Client: The feature of this target that catches my eye is a phenylalanine on a helix, an aromatic ring that a binder could close around. The target is a NIL domain-containing protein from an unclassified Candidatus Omnitrophota bacterium, and the sequence may be just one domain of it.
Target sequence: MPKKAFHLFFPQNLIKEPLMFVAARDHNLLLNIRKASIDSEAGEATIELEGREEDIAKAEAQLRKRGVKIKSVLGDIVEG
The binder is a nanobody, numbered straight along its chain.
Starting binder sequence: EVQLVESGGGLVQAGGSLRLSCVASGIDISNDVMAWYRQPPGNERDWVATIWRRNTLYADSVKGRFTVSRDNAKNTLYLQMNSLEPEDTATYYCWDDKANIWGQGTLVTVSS

This is the structural model for those sequences.
């Protein structure tokens, strides 16, 4: 199964919501959180999503729609 | 009726430990995104930890000291709190994403 890594940035208004978990669950993906730092001002995380490529793309779109800033590990998004 | 009921709070000295429980009824939580929040006296409710399956995430302020876990057979969510500090004093609430419901909360007071 394809696996993609992402850097996620959460503005303060999103840090109280379990957005990466909901996106992975909603699209039946395996989630691996490689590292994360979430304080009262903002959050960032490096994650991997594993599953069908179209499902990974849907999860990424869901996160962007909620206002999460997303950057692929190798820079801009190059797959999909 | 769907309910979440927290327990296990109390008075503890700084450096101590407590284990909070959140028992769910009327809903099967085994595949739900669930979380712990806390509301310090006079402040807004803050996020503490989230769990889904084997994935967990913690606020920086509790990382390394708190552990969230779930026992699907007992339909229960746990929060193990170690190395407690006075700033951990709060009412702790569990939350289930699927049902969008909260428990009534359990008070934890950490004395210096």
């Amino acid at each position: 199964m394809p696996k993609k890594a992402f850097h996620l940035f959460f503005p303060q208004n999103l840090i109280k919501e379990p957005l990466m978990f909901v996106a992975a669950r909603d699209h039946n993906l395996l989630l691996n959180i490689r590292k994360a730092s979430i304080d009262s001002e903002a959050g960032e995380a490096t994650i991997e999503l594993e599953g069908r490529e179209e499902d990974i793309a849907k999860a990424e779109a869901q996160l962007r729609k909620r206002g999460v800033k997303i950057k692929s590990v190798l820079g801009d998004i190059v797959e999909g | 009726e769907v309910q979440l009921v927290e327990s296990g709070g109390g008075l503890v000295q700084a450096g101590g430990s407590l284990r909070l429980s959140c028992v769910a009824s009327g809903i099967d939580i085994s595949n739900d995104v669930m979380a712990w929040y806390r509301q310090p006296p006079g402040n807004e409710r803050d996020w503490v930890a989230t769990i889904w399956r084997r994935n967990t995430l913690y606020a920086d302020s509790v990382k390394g000291r708190f552990t969230v876990s779930r026992d699907n057979a007992k339909n229960t969510l746990y929060l193990q709190m170690n190395s407690l500090e006075p700033e951990d004093t709060a009412t702790y609430y569990c939350w289930d994403d699927k049902a969008n419901i909260w428990g009534q909360g359990t008070l934890v007071t950490v004395s210096s």
How does the binder meet that ring?

Consultant: The ring is the target's F21. In the starting model, the binder's V33 (CDR1) and T50, W52, N55 and L57 (CDR2) all pack on it. Nearby, W95 (CDR3) packs on the target's P18, and D97 (CDR3) forms a salt bridge with R25. The framework holds the edges: E44 pairs with the target's K16, while D60 hydrogen-bonds along the strand at S37 and I38. Every structure and outcome we discuss is computed; none of these binders has been made or tested.

Client: Take W52E/A59V, both in CDR2. W52 packs on the target's F21, A24, R25 and L31; A59 only grazes I38. Would this variant hurt the binder's grip on the target?

Consultant: Yes, it is predicted to weaken binding greatly, so the starting design stays the baseline. The model gives no dependable position for E52 or V59. Glutamate could in principle suit R25, so charge alone doesn't explain the drop, and the two replacements can't be separated.

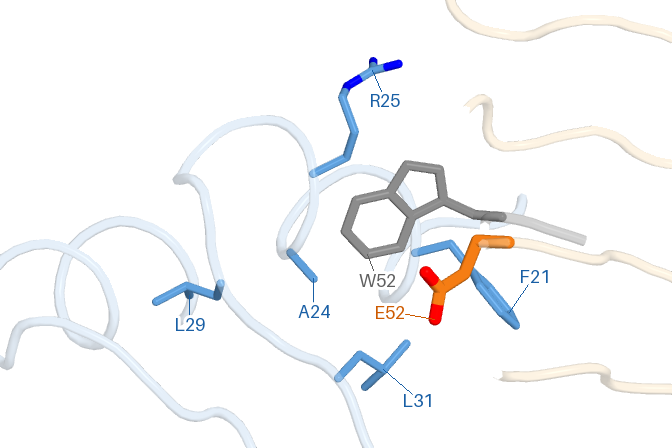
W52E in close-up, with the old side chain gray, the new one orange and target residues F21, A24, R25, L29 and L31 blue. Each close-up shows one of several predicted models, with close polar atoms joined by dashes; the text goes by what most predictions agree on, which may be fewer bonds.

Client: Next, N55R alone. N55 sits in CDR2 and packs on F21 and L31. Would you expect it to destabilise the complex?

Consultant: Yes, the complex is likely destabilised, and by a wide margin. The baseline is unchanged. R55 has no reliable modelled placement; perhaps a long, charged chain is a poor substitute for a compact, neutral one beside these greasy residues.

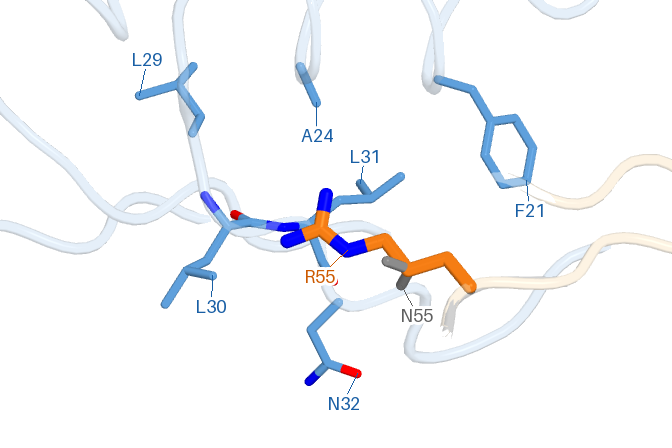
N55R laid onto the earlier design's pose, near target residues F21, L30, L31 and N32.

Client: L57, also in CDR2, packs on the target's M20, F21 and I38. True or false: the L57F variant binds the target less tightly than the baseline does.

Consultant: True, by prediction, and much less tightly. L57 is kept. No trustworthy contacts can be read for F57. The new side chain is still greasy, so the likelier problem is its larger, flat ring.

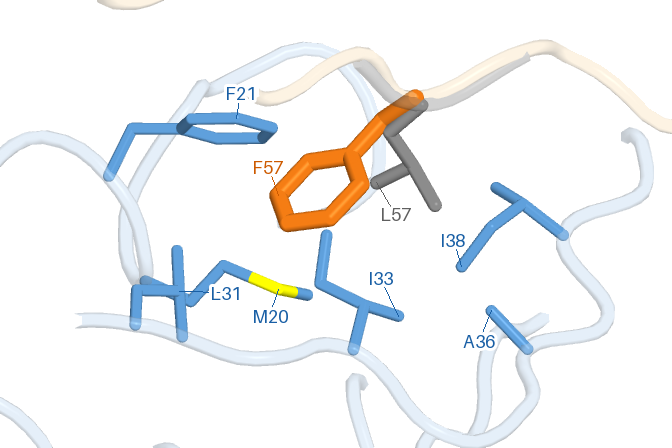
L57F laid onto the earlier design's pose, near target residues M20, F21, I33 and I38.

Client: What's the binding outcome of A59W/W95I? A59 just brushes I38, while W95, in CDR3, packs on P18.

Consultant: A large predicted reduction, so neither replacement is carried forward. Both new residues are left without a clear position in the model. One site gains an aromatic ring and the other loses one, and nothing here shows which matters more.

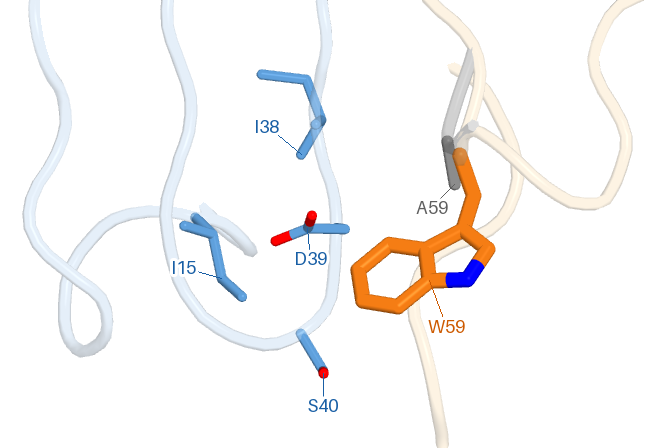
A59W in close-up, with target residues I15, I38, D39 and S40.

Client: How does R53K/L57E change affinity for the target? R53, in CDR2, makes only marginal contact with L29, and L57 has its packing on M20, F21 and I38.

Consultant: It probably lowers it a great deal, and the baseline stands. Neither new residue is placed with confidence. A negative charge among greasy target residues is a plausible cause, though R53K changes at the same time.

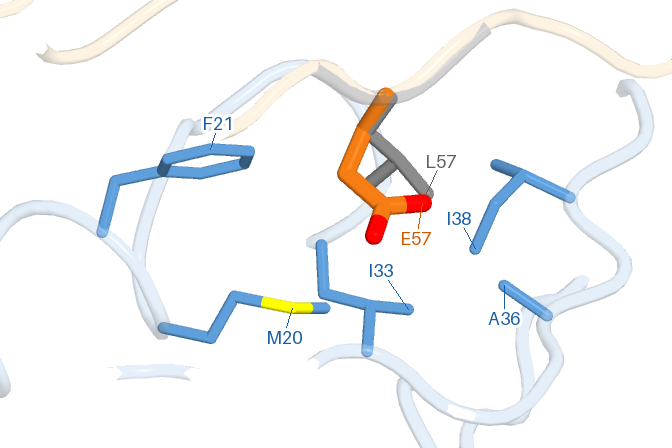
L57E laid onto the earlier design's pose, near target residues M20, F21, I33, A36 and I38.

Client: Now N31I/T56A. N31, in CDR1, lightly touches R25; T56, in CDR2, lightly touches F21 and I33. If these were the only differences from the baseline, would binding remain the same?

Consultant: No, it would be expected to decrease, plainly but less drastically than in the variants so far. The starting design remains the baseline. I31 and A56 keep the same light contacts, while V33 loses its packing on V22. That loss may contribute, but the contacts explain little.

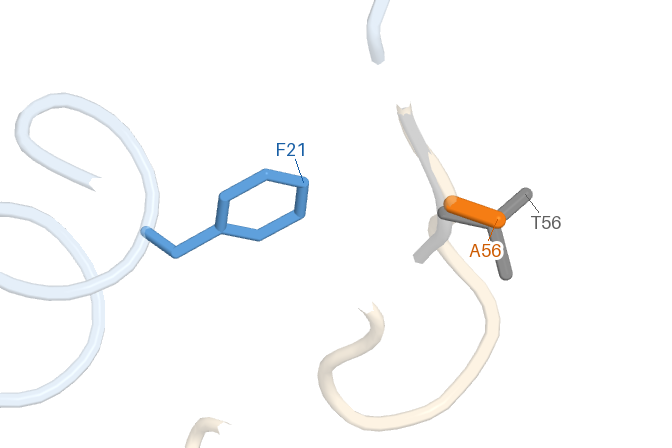
T56A in close-up, with target residue F21.

Client: W52D/D97H changes two loops. W52 packs on F21, A24, R25 and L31, and D97 holds the salt bridge with R25. Would this variant hurt the binder's grip?

Consultant: No, it is predicted to improve it, and both replacements enter the baseline. D52 packs only on F21, and H97 packs on V22. Around them, the binder's D32 takes up a salt bridge with R25, T50 reaches P18, and N55 gains a side-chain hydrogen bond to the backbone of I33. V33 gives up P18 and V22. The new polar contacts may outweigh the lost tryptophan packing, but the credit can't be divided.

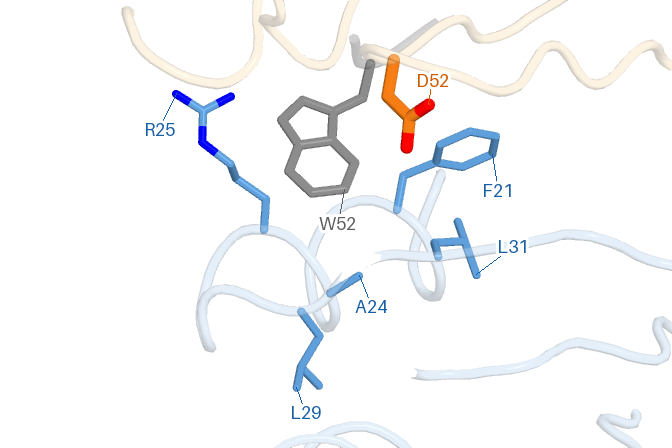
W52D in close-up, with target residues F21, A24, R25, L29 and L31.

Client: From that new baseline, would you expect A59V/H97W to destabilise the complex? A59 barely meets I38, and H97 packs on V22.

Consultant: Yes, the complex is likely destabilised, severely. D52 and H97 stay in the baseline, along with A59. The modelled positions of V59 and W97 can't be relied on. Both side chains are bulkier than those they replace, which may be the trouble, but neither was tried alone.

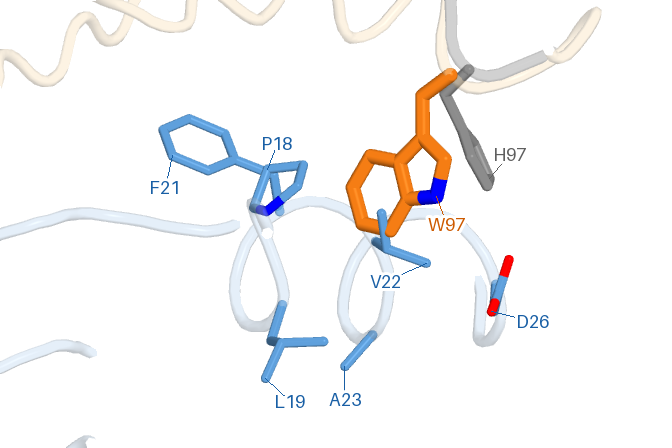
H97W laid onto the earlier design's pose, near target residues P18, F21, V22 and D26.

Client: N55 now packs on F21, L31 and I33, and its side chain hydrogen-bonds to the backbone of L31 and I33. True or false: the N55K variant binds less tightly than the baseline.

Consultant: True, it is predicted to bind far less tightly, so N55 remains. K55 can't be placed with any certainty. Lysine is longer and charged, and probably can't stand in for asparagine's compact mix of packing and hydrogen bonding.

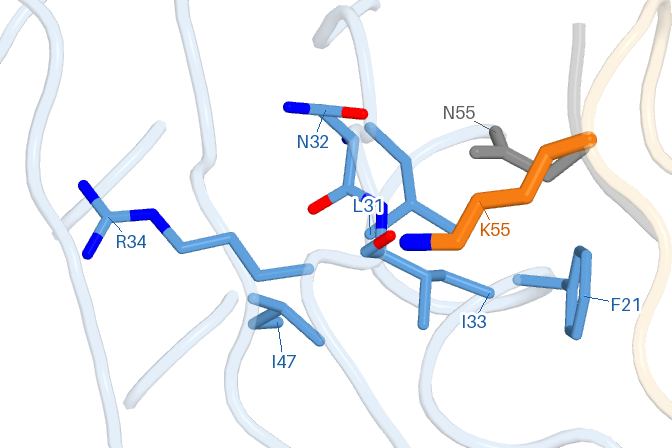
N55K laid onto the earlier design's pose, near target residues F21, L31, N32 and I33.

Client: What's the binding outcome of T56H, given that T56 makes only slight contact with I33?

Consultant: A predicted reduction, clear but not among the largest. T56 is retained. H56 has no lasting contact with the target. Since so little contact existed to lose, the contacts don't really account for the result.

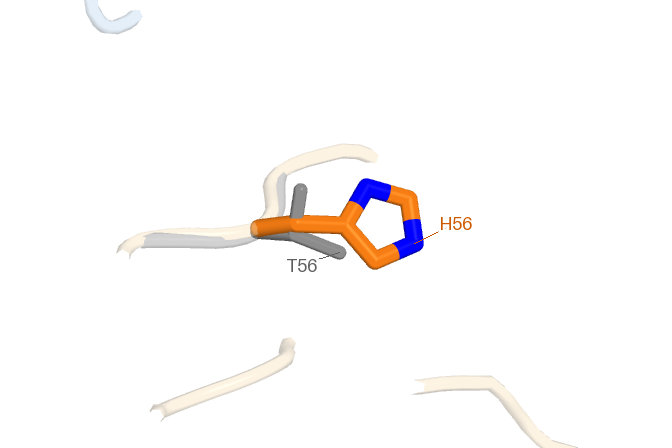
T56H in close-up, with no target residue near enough to be drawn.

Client: How does N31Y/N55D change affinity? N31 skims R25, while N55 has its packing on F21, L31 and I33 and its hydrogen bonds to the strand backbone.

Consultant: It probably lowers it sharply, and both asparagines stay. The model is unsure where Y31 and D55 go. Aspartate is close to asparagine in size but charged, so neutrality may matter at 55, although N31Y clouds that reading.

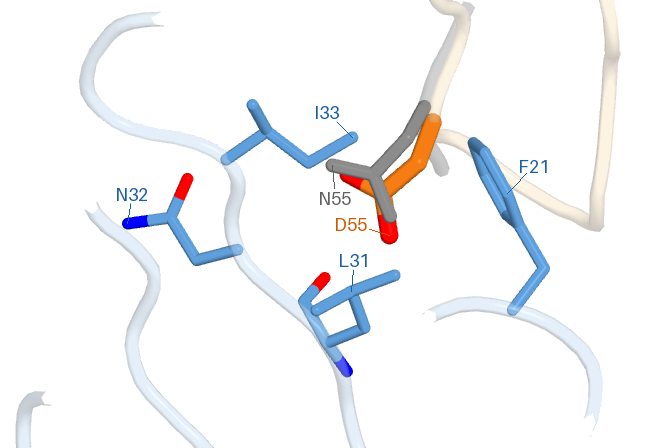
N55D in close-up, with target residues F21, L31, N32 and I33.

Client: D52 packs on F21. If D52S were the only difference from the baseline, would binding remain the same?

Consultant: No, it would be expected to decrease, by a lot, so D52 holds its place. S52 has no well-defined position. Serine is small and polar but uncharged, which hints that the negative charge helps. No salt bridge is modelled at 52, though, so the contacts don't show how.

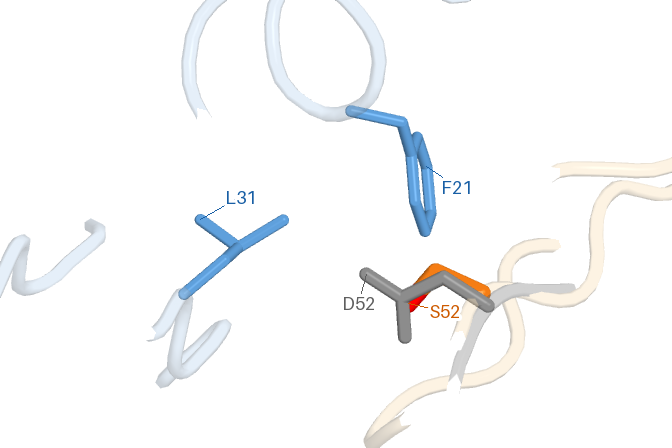
D52S laid onto the earlier design's pose, near target residues F21 and L31.

Client: Would T56Y/H97D hurt the binder's grip? T56 lightly touches I33, and H97 packs on V22.

Consultant: Yes, it is predicted to weaken binding greatly, leaving the baseline as it was. Here the contacts are readable. Y56 still only brushes I33, D97 forms a salt bridge with R25, and L57 picks up packing on I38. In exchange, D32 loses its own salt bridge with R25, and T50 loses P18. One salt bridge seems merely to replace another, which doesn't explain so large a drop.

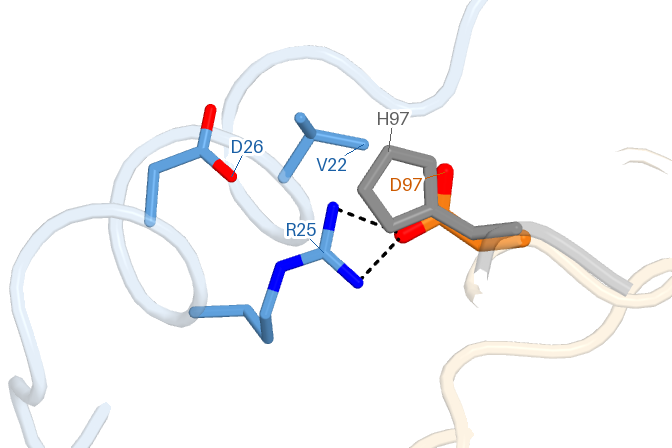
H97D in close-up, with target residues V22, R25 and D26.

Client: Would you expect N55R/L57W to destabilise the complex? N55 packs on F21, L31 and I33 and hydrogen-bonds to the backbone of the last two; L57 packs on F21.

Consultant: Yes, the complex is likely destabilised, again heavily. Both original residues stay. Neither R55 nor W57 settles into a believable position. N55R also did badly by itself on the starting design, and tryptophan is much bulkier than leucine, so either could contribute.

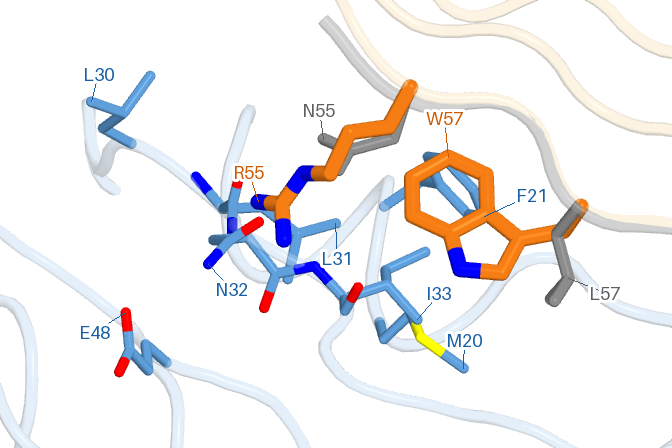
N55R and L57W laid onto the earlier design's pose, near target residues M20, F21, L31 and I33.

Client: True or false: D52N/L57R binds the target less tightly than the baseline. Both old residues pack on F21.

Consultant: True, with a large predicted loss, so D52 and L57 are kept. Contacts for N52 and R57 can't be trusted. The pair removes a negative charge and puts a positive one where a greasy side chain was; the two effects can't be told apart.

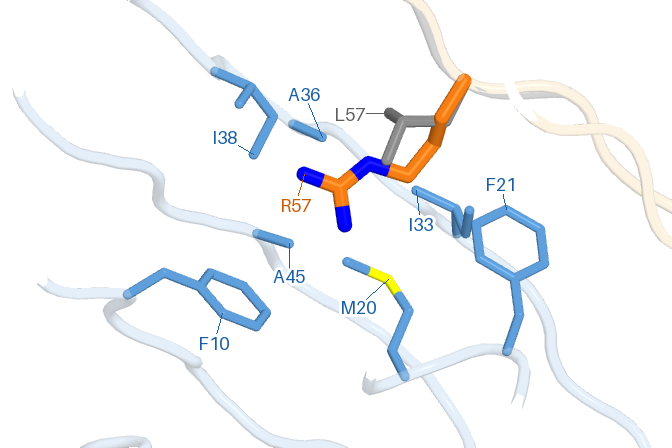
L57R laid onto the earlier design's pose, near target residues M20, F21, I33 and I38.

Client: K98, in CDR3, lies close to the target's R25, and both are positive. What's the binding outcome of K98W?

Consultant: A large predicted reduction, and K98 stays. W98 has no secure placement. Removing a like-charge clash might be expected to help, so the contacts don't explain this; the bulk of tryptophan is one possibility.

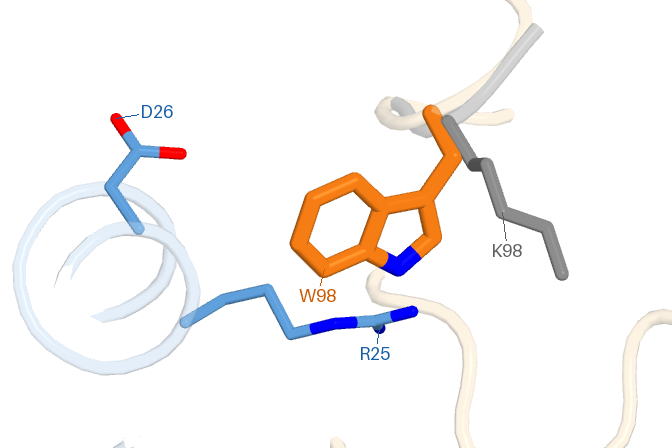
K98W laid onto the earlier design's pose, near target residues R25 and D26.

Client: How does D52R change affinity, with D52 packing on F21?

Consultant: It probably lowers it greatly, so the aspartate remains. R52 is not confidently positioned. Arginine is longer and reverses the charge, which fits the hint from D52S that a negative charge is favored here.

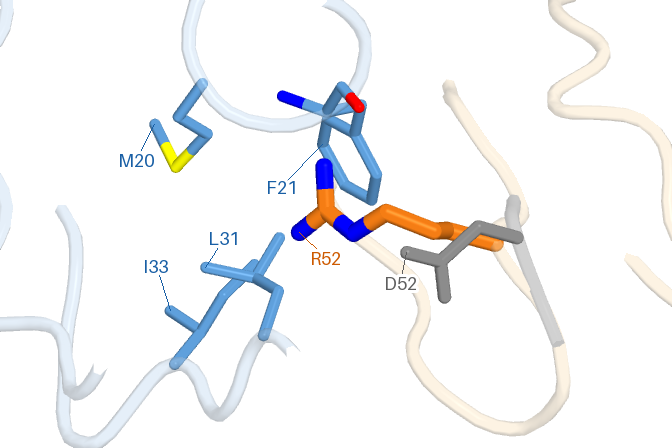
D52R laid onto the earlier design's pose, near target residues M20, F21, L31 and I33.

Client: T50 packs on P18 and F21. If T50L were the only difference from the baseline, would binding remain the same?

Consultant: No, it would be expected to decrease markedly, and T50 is kept. L50 lacks a dependable position. Leucine is greasier, which might seem to suit P18 and F21, so the contacts leave the result unexplained; its larger size may be at fault.

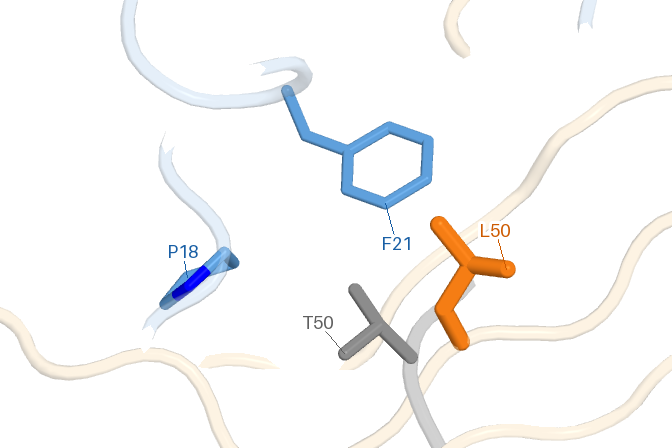
T50L in close-up, with target residues P18 and F21.

Client: V33, in CDR1, packs on F21 and R25. Would V33I hurt the binder's grip?

Consultant: No, it is predicted to improve it, and I33 joins the baseline. I33 packs on P18, F21, V22 and R25. The binder's D32 loses its salt bridge with R25, T50 loses P18, and K98 no longer sits close to R25. Isoleucine's slightly larger greasy surface probably helps it cover this patch.

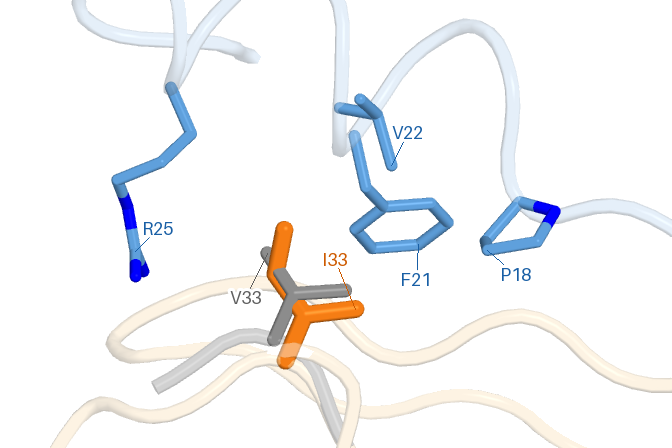
V33I in close-up, with target residues P18, F21, V22 and R25.

Client: Which design is the overall best, then?

Consultant: The one carrying V33I, W52D and D97H, predicted to be far better than the starting design.
Final binder sequence: EVQLVESGGGLVQAGGSLRLSCVASGIDISNDIMAWYRQPPGNERDWVATIDRRNTLYADSVKGRFTVSRDNAKNTLYLQMNSLEPEDTATYYCWDHKANIWGQGTLVTVSS

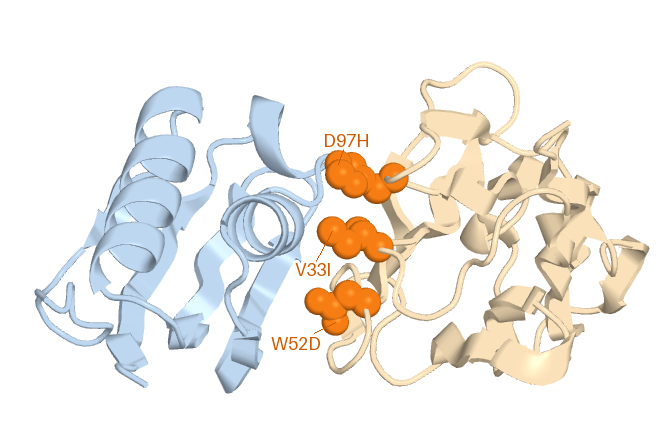
The whole final complex, target pale blue and binder pale orange, with the side chains that differ from the start as orange spheres.

Client: What does this target want from a binder?

Consultant: The predictions favor a snug, mostly greasy surface around F21, with polar contacts at its edges. Position 33 favors a branched, greasy side chain, isoleucine over valine. Position 57 favors leucine: aromatic and charged replacements all fared far worse, though only phenylalanine was tried alone. Position 55 favors asparagine, which packs and hydrogen-bonds to the strand backbone; arginine and lysine each failed alone in the predictions, and aspartate did so alongside another change.

Position 52 favors aspartate in the improved design, for reasons the contacts don't reveal. Threonine at 50 and lysine at 98 are also best left alone, judging by the single replacement tried at each. Position 56 tolerates change poorly despite its light contact. Histidine at 97 looks favorable, but it was only ever changed together with another residue, as were 31, 53, 59 and 95, so those lessons stay open.

The framework contacts were never varied. In the final model, E44 and D46 offer negative charge to K16, W47 packs on K16 and I38, and D60 and K63 hydrogen-bond along the strand from A36 to I38. Keeping them is the cautious choice. Above all, avoid adding bulk or swapping charge around F21 on the strength of general appeal: here, even replacements that look sensible are often predicted to cost a great deal.